A nanobody against a helical face of a bacterial restriction endonuclease

The surface covered by the starting nanobody was a largely helical face of a bacterial restriction endonuclease. It combined a hydrophobic patch of leucines, isoleucines and tyrosines with several acidic side chains, and all three binder CDRs and part of the framework lay against it.

Target sequence: MKNYVEKTIIGKVNEMLSRKKKQKFVWNDSIYEDLKIYLSIDERGQLGEEIIYDICKDISGLNIEYDSSVTDNEKGYDIIINNKKVEVKTATITSGSGMFQHEHLEAQRDYDYILFLDIAPNEVFLTLTKKQDVMWRRKKGDPANKTAIHRRPNGDYKCDFTIKHIKNNGIPKFRNFKTSQIKIKQDIINIIKHIL

Starting nanobody: DVQLVESGGGVVQPGGSLRLSCVASGYTSSLFATGWYRQAPGKEREKVAHIFLRRITFYADSAKGRFTISRDESKNTVYLQMNSLRPEDTAAYYCRAGFLGTFRAYWGQGTLVTVSS

Predicted starting complex, target first:
């Protein structure tokens, strides 16, 4: 009889703790939360470009060119790294599904590489792929575990993948890629060095 | 160890100005984001202004047009210039900062701003 009340209280506490464990990707107290609250989608994209530039500008032997004052989309890329044209895509993780959603990819724009900066509340990931390695469509001989990115009615593309895909080194949207969780500056250098 | 130290608070009359400073130390990676927050007695802490990296800024409606956030990269310092101060700006002001690749925001201890005639 006495132990019933204690079991009930312990059960209620465990139930509350289990509910908190089921909440995925909680943003409060993360400095990255401010990206979601205060910046528009366009401003988050610009921030992603500036993050890459700010870190790369001080890397010895790396040639980098960036002009954030240019708003003209006719140049077709965001940044030049080692004389290669790079498109930068930035996303924040969805709260429930663990998805990074990247919109407005254009197959016909003049770039050589795409660099994905993907932000979760306590984790940041950087993924590099060549434009030619993006699954714009399936081709004969492609492995069964690769899937085409989504072509929108307006002719641009949406390239979505999960944090699980990144962590398992198995992003189905790219034939070849390099990805890493970013904890220190060297992690960025290790990815960027593949821009040849 | 990361430390944030605020300074520049004080007592001013309505319409006056103050400049708050937040000095960051004890880190090895790039400063990613710095924000100013404030909390009046009996109220919840509210966001005032943020700067991401060098120049991407945000202002709460209550601060827009009167406050300016800026960064001195050479000193690892972020400033909040507060002009045209009002009695409702009276609060403890806190610096909050994070570095690229960390999962935590760090807080300073705060600096008190009092606007009264």
């Amino acid at each position: 009889m006495k132990n019933y009340v204690e079991k009930t209280i312990i059960g209620k506490v465990n139930e509350m703790l289990s509910r908190k464990k089921k909440q995925k990707f909680v943003w409060n107290d993360s400095i990255y939360e401010d990206l979601k609250i205060y910046l528009s989608i366009d401003e988050r994209g610009q921030l992603g470009e500036e993050i890459i530039y700010d870190i790369c500008k001080d890397i010895s032997g790396l040639n980098i060119e960036y002009d954030s004052s240019v708003t003209d989309n006719e140049k077709g890329y965001d940044i030049i790294i080692n004389n290669k044209k790079v498109e930068v895509k930035t996303a924040t993780i969805t709260s429930g599904s663990g998805m990074f959603q990247h919109e407005h990819l254009e197959a016909q724009r003049d770039y050589d590489y795409i660099l994905f900066l993907d932000i979760a509340p306590n984790e940041v990931f950087l993924t590099l792929t060549k434009k030619q390695d993006v699954m714009w469509r399936r081709k004969k001989g492609d492995p069964a575990n690769k899937t085409a990115i989504h072509r929108r009615p307006n002719g641009d593309y949406k390239c979505d993948f999960t944090i699980k895909h990144i962590k398992n080194n198995g992003i189905p949207k790219f034939r070849n890629f390099k990805t890493s969780q970013i904890k220190i500056k060297q992690d960025i250098i290790n990815i960027i060095k593949h821009i040849l | 160890d990361v430390q944030l130290v605020e300074s520049g608070g004080g007592v001013v009359q309505p319409g006056g100005s103050l400049r708050l400073s937040c000095v960051a130390s004890g880190y090895t990676s790039s400063l990613f984001a710095t924000g100013w927050y404030r909390q009046a007695p009996g109220k919840e802490r509210e966001k005032v202004a943020h700067i991401f990296l060098r120049r991407i800024t945000f202002y709460a409606d209550s601060a827009k047009g009167r406050f300016t956030i800026s960064r001195d990269e050479s000193k690892n310092t972020v400033y909040l210039q507060m002009n045209s101060l009002r009695p409702e700006d009276t609060a403890a002001y806190y610096c909050r900062a994070g570095f690229l690749g960390t999962f935590r925001a760090y807080w300073g201890q705060g600096t008190l701003v009092t606007v009264s005639s």

Numbering runs sequentially along each chain, without an antibody scheme. All structures and binding changes here were computed, and none was measured. Each round mutated the binder and compared it with the template, the best design up to that point.

Binding after F52Y/F58Y, in round 1, was predicted to be about the same. Both mutations added a hydroxyl to a CDR2 ring. Y52 hydrogen bonded to the target's D34 and stayed against its L39 and L47 but left L35, while Y58 still rested on target Y38. Binder Y37 lost its own hydrogen bond to D34, so the acid may simply have changed partners. Neither mutation was kept.

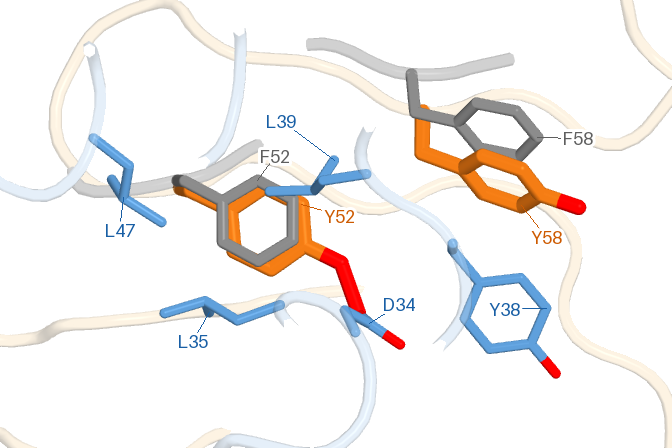
F52Y/F58Y beside target D34, L35, Y38, L39 and L47, with old side chains in gray, new ones in orange and target residues in blue. In every panel, a dashed line is a polar contact in that particular model; only those that persist from model to model count as bonds in the text.

In round 2, L53G/G98V was predicted to stabilize the complex. The CDR2 leucine had lain against the target's L47, E50 and I51, which glycine largely gave up. In CDR3, valine turned a glancing contact with target I31 into packing on I31 and Y32. Binder R54 also settled against target E50, with a backbone hydrogen bond. Added hydrophobic contact in CDR3, a freer CDR2 or both could explain the gain. The pair became the new template.

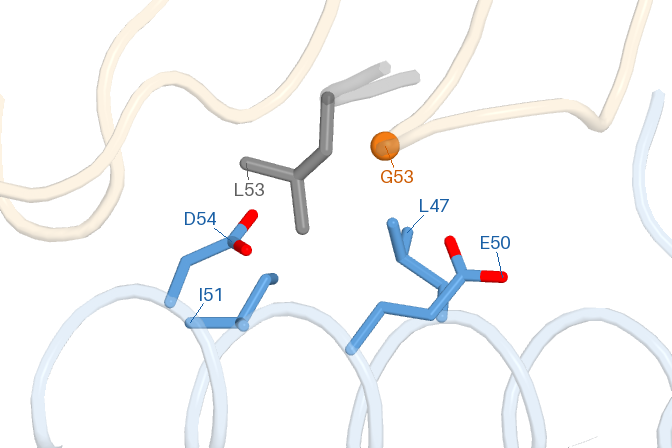
L53G with target L47, E50, I51 and D54.

Round 3 made F103Q, and the predicted consequence for complex formation was a gain. The CDR3 phenylalanine had touched the target's Y32, N122 and E123, whereas glutamine lay against its K183. Binder S29 and H50 gained hydrogen bonds to target D58 and D34, respectively, although R54 lost its contacts with E50. A flexible polar side chain probably suited this polar rim better than a ring. F103Q was carried forward.

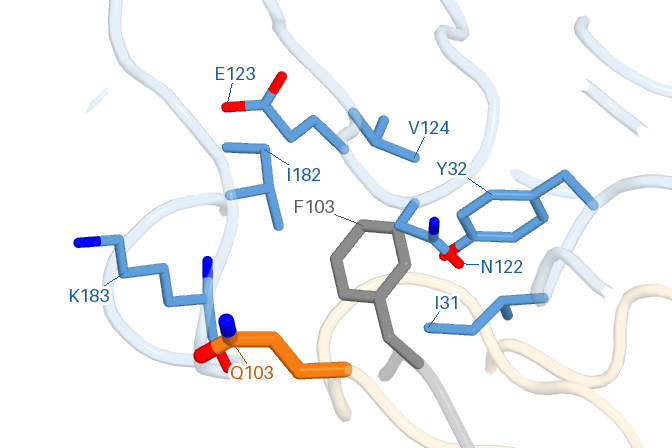
F103Q among target I31, Y32, N122, E123, V124, I182 and K183.

Binding after S30N/F99K, in round 4, was expected to be weaker. Asparagine in CDR1 touched target I55 as serine had, and lysine in CDR3, like the phenylalanine before it, only grazed the target. Elsewhere, binder H50 lost its hydrogen bond to target D34, and binder L100 left target I51. The cost may have been indirect, and could not be assigned to either mutation. Both were dropped.

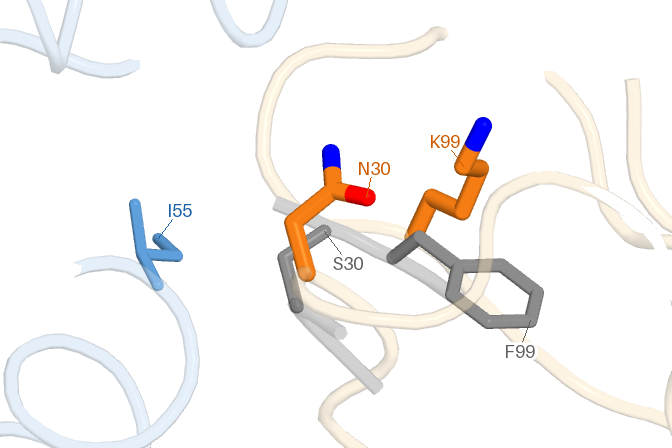
S30N/F99K with target I55.

A105E, in round 5, was predicted to destabilize the complex. Neither residue held a steady contact from this CDR3 position, though the hydrogen bond from binder S29 to target D58 disappeared. Extra negative charge may be unwelcome near an acidic surface, but the contacts did not establish a cause. Alanine stayed.

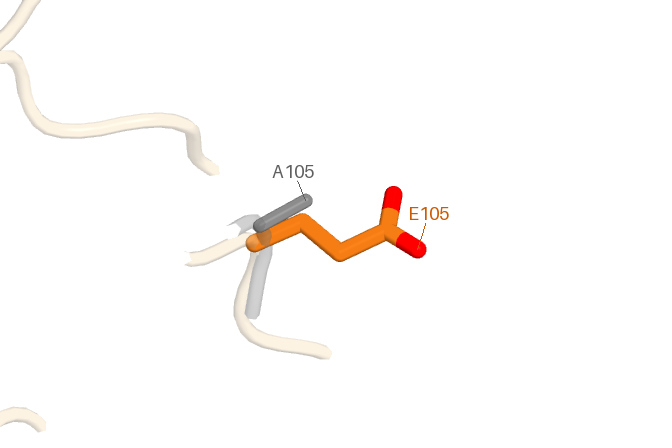
A105E, with no target residue close enough to be drawn.

Round 6 brought I56V/F99W and a predicted loss in complex formation. In CDR2, isoleucine had touched target E43, and valine reached L39 and Q46 as well. Tryptophan at binder position 99 found no steady partner. Meanwhile binder S29, F52 and L100 lost contact with target D58, Y38 and I51, respectively, which may have outweighed the valine's wider reach. The template was unchanged.

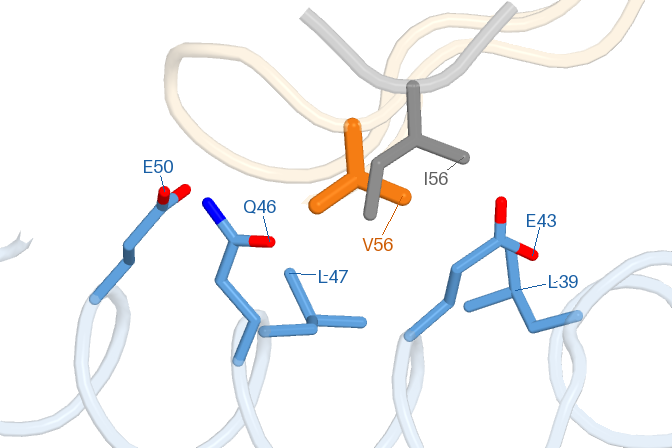
I56V with target L39, E43, Q46, L47 and E50.

Modelled binding after R104Y, in round 7, was weaker. Both side chains merely brushed target I31, but neighboring contacts shifted: binder L100 left target I51 and L117, and binder S29 lost its bond to target D58. The arginine may have helped position CDR3 or offset the target's negative charge, and it was retained.

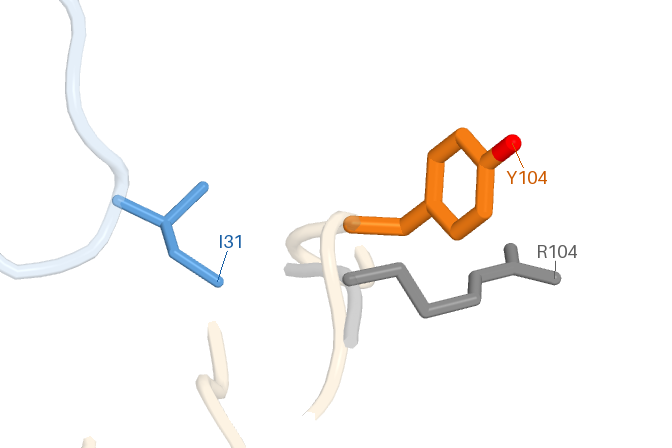
R104Y near target I31.

In round 8, R55G/Q103L was computed to make the complex less stable. Glycine removed the CDR2 salt bridge to target E50, while leucine lay against target K183 as glutamine had. In CDR1, binder S30 and F32 lost contact with target I55 and I119. The missing charge, a looser CDR2 or the loss of a polar group at position 103 could each have contributed. Neither mutation was kept.

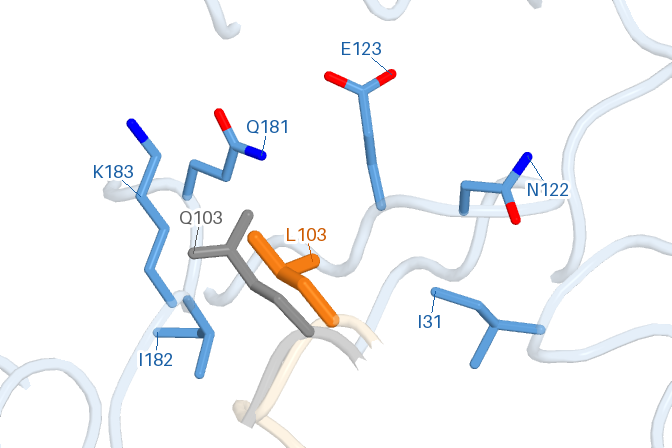
Q103L with target I31, N122, E123, Q181, I182 and K183.

For F99V/G101Y, in round 9, the prediction was a loss in binding. Valine stayed as peripheral as phenylalanine. Where the CDR3 glycine had only skimmed the target, tyrosine packed against its I182, I184, K185 and I188. However, binder Q103 left target K183, and binder H50 and F52 lost their contacts with target D34 and Y38. The ring may have gained its place by displacing the rest of the binder. The pair was discarded.

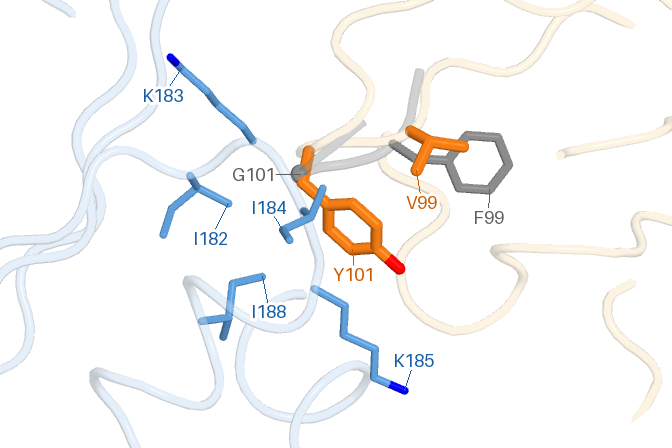
G101Y/F99V with target I182, K183, I184, K185 and I188.

Predicted binding after R55Y/L100V, in round 10, was essentially the same. Tyrosine gave up the salt bridge to target E50. The shorter valine kept target I51 and V124 but no longer reached Y32 or L117, while binder F52 gained contact with target L35. The salt bridge therefore seemed dispensable in this combination, which argued against blaming round 8 on charge alone. The template stood.

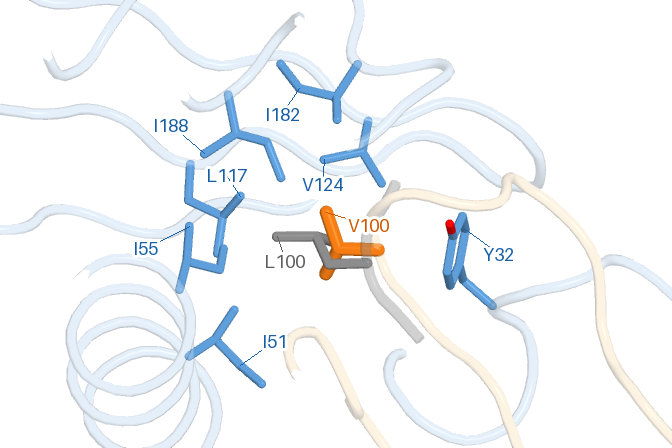
L100V among target Y32, I51, I55, L117, V124, I182 and I188.

S30G/F32V, in round 11, was predicted to strengthen the complex. In CDR1, glycine traded serine's contact with target I55 for a backbone hydrogen bond to target D54. The phenylalanine had touched the target's Y32, L35, L47, I51 and I119, and valine kept only I51. Binder S29 came to rest on D54 and binder F52 on L35. The target's D54 lost its salt bridge with binder R54, but also its unfavorable proximity to binder E73. Smaller side chains may have let CDR1 sit closer, though their separate effects were unresolved. Both entered the template.

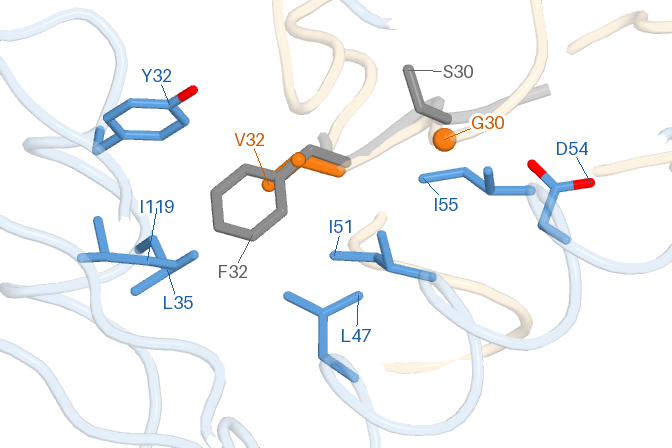
F32V/S30G with target Y32, L35, L47, I51, D54, I55 and I119.

Round 12 made F58Y/F99Y, with no real difference in predicted complex formation. In this template, binder F58 lay against the target's K2, Y4, Y38 and L39, with a backbone hydrogen bond to Y4. Tyrosine exchanged the K2 and Y4 contacts for hydrogen bonds to target E43 and the Y38 backbone, apparently an even trade. Binder position 99 remained at the margin. Neither mutation was adopted.

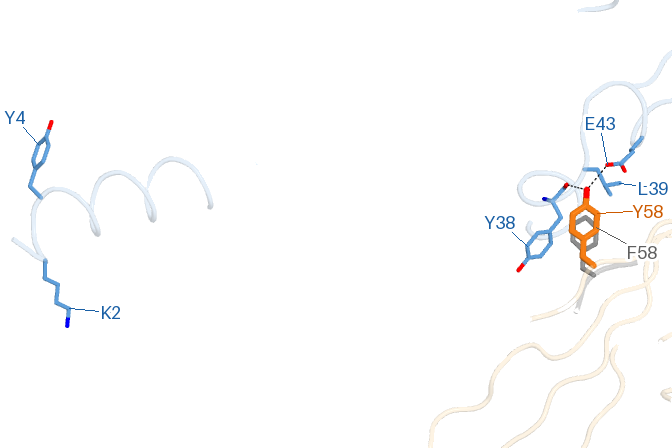
F58Y with target K2, Y4, Y38, L39 and E43.

Binding after G30D/R96Y, in round 13, was predicted to be weaker. Aspartate touched target I55 but lost glycine's backbone hydrogen bond to target D54, and plausibly brought like charges together. Tyrosine removed a CDR3 positive charge that had been loosely near target D34. Binder H50 also lost its bond to D34, and binder V32 left target I51. Both mutations made the binder more negative against an acidic face, a possible reason for the loss. Both were dropped.

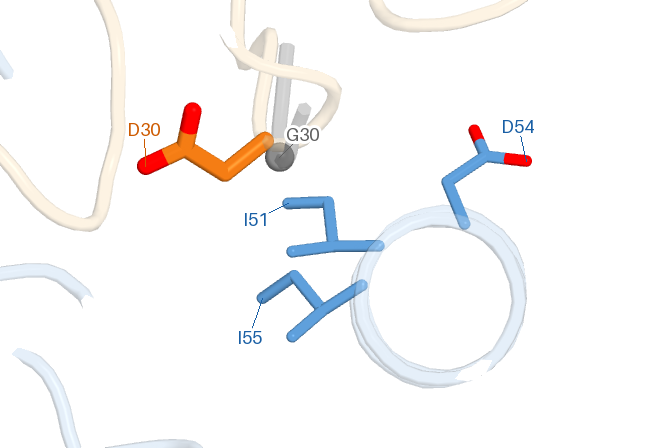
G30D with target I51, D54 and I55.

In round 14, T57I/F58M left the modelled complex about as stable as before. In CDR2, threonine had grazed target K2, and isoleucine made no steady contact. Methionine preserved the packing on target K2, Y4 and Y38 and the backbone bond to Y4, but lost L39. An aromatic ring did not appear essential at binder position 58. The template was retained.

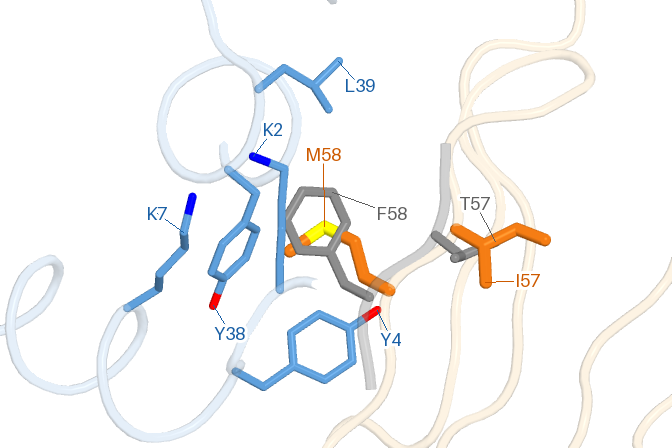
F58M/T57I with target K2, Y4, K7, Y38 and L39.

Round 15 made Y27F, and predicted complex formation showed little difference. Both CDR1 rings lay against target K185 and kept a backbone hydrogen bond to it, suggesting that the hydroxyl contributed little. Tyrosine stayed.

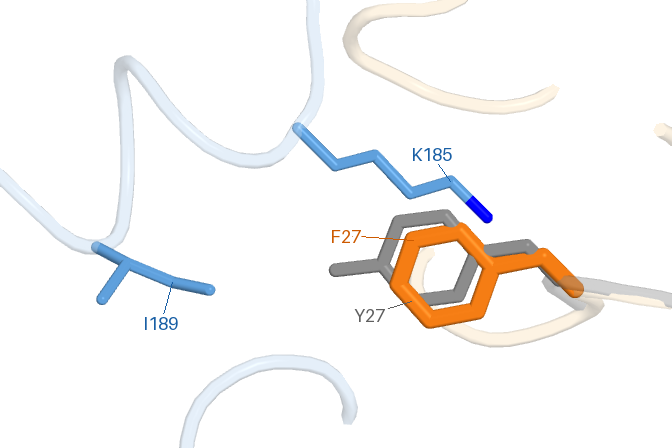
Y27F with target K185 and I189.

Binding after V32I, in round 16, was expected to be about the same. The longer CDR1 side chain kept target I51 and added target Y32, but binder L100 lost its own contact with Y32, and binder A49 its backbone bond to target Y4. The extra carbon seemed to redistribute the packing without improving it, and valine was kept.

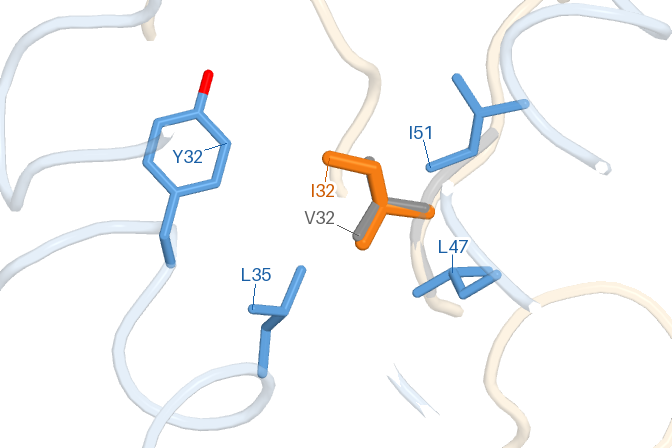
V32I with target Y32, L35, L47 and I51.

The best design overall was the template from round 11, carrying S30G, F32V, L53G, G98V and F103Q. It was predicted to bind far better than the starting nanobody, and its interface was modelled with confidence.

Best design: DVQLVESGGGVVQPGGSLRLSCVASGYTSGLVATGWYRQAPGKEREKVAHIFGRRITFYADSAKGRFTISRDESKNTVYLQMNSLRPEDTAAYYCRAVFLGTQRAYWGQGTLVTVSS

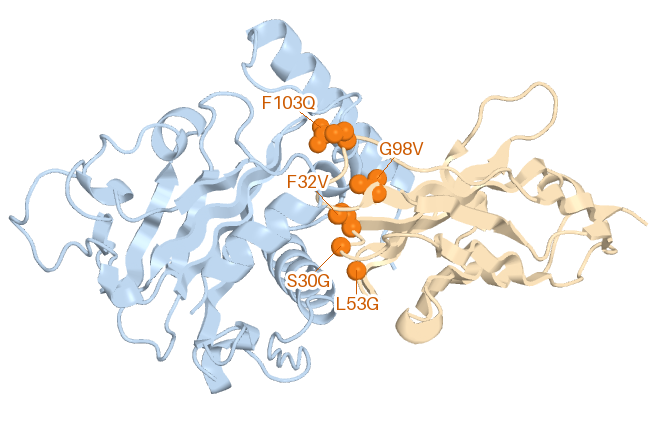
The whole final complex, with the target in pale blue, the binder in pale orange and side chains that differ from the start as orange spheres.

The predictions favored moderately sized hydrophobic side chains over the target's nonpolar patch. Binder V98 covered target I31 and Y32, binder L100 reached Y32, I51, L117, V124 and I188, and valine or isoleucine at binder position 32 met I51. Binder F52 spanned target L35, Y38, L39 and L47, while position 58 tolerated phenylalanine, tyrosine or methionine beside target Y38.

Around that core, the favored design relied on polar and backbone contacts. Binder K47 and H50 engaged target D34, binder R54 bonded to target E50 and S68, and the binder stretches around H50 and Y59 held the target's N-terminus, especially Y4. Binder Y27, S29 and G101 made backbone bonds to target K185, and polar Q103, preferred over phenylalanine, bonded to the backbone of target K183. Glycine was favored at binder positions 30 and 53, beside target D54 and E50, though each arrived with a partner mutation.

The predictions argued against adding acidic residues at binder positions 30 and 105, replacing binder R96 or R104 with tyrosine, and putting a ring at position 101, with only A105E and R104Y tested alone. No variant changed at position 99 improved on its template. Overall, they favored a compact binder surface whose backbone could approach the target, even where bulkier side chains touched more of it.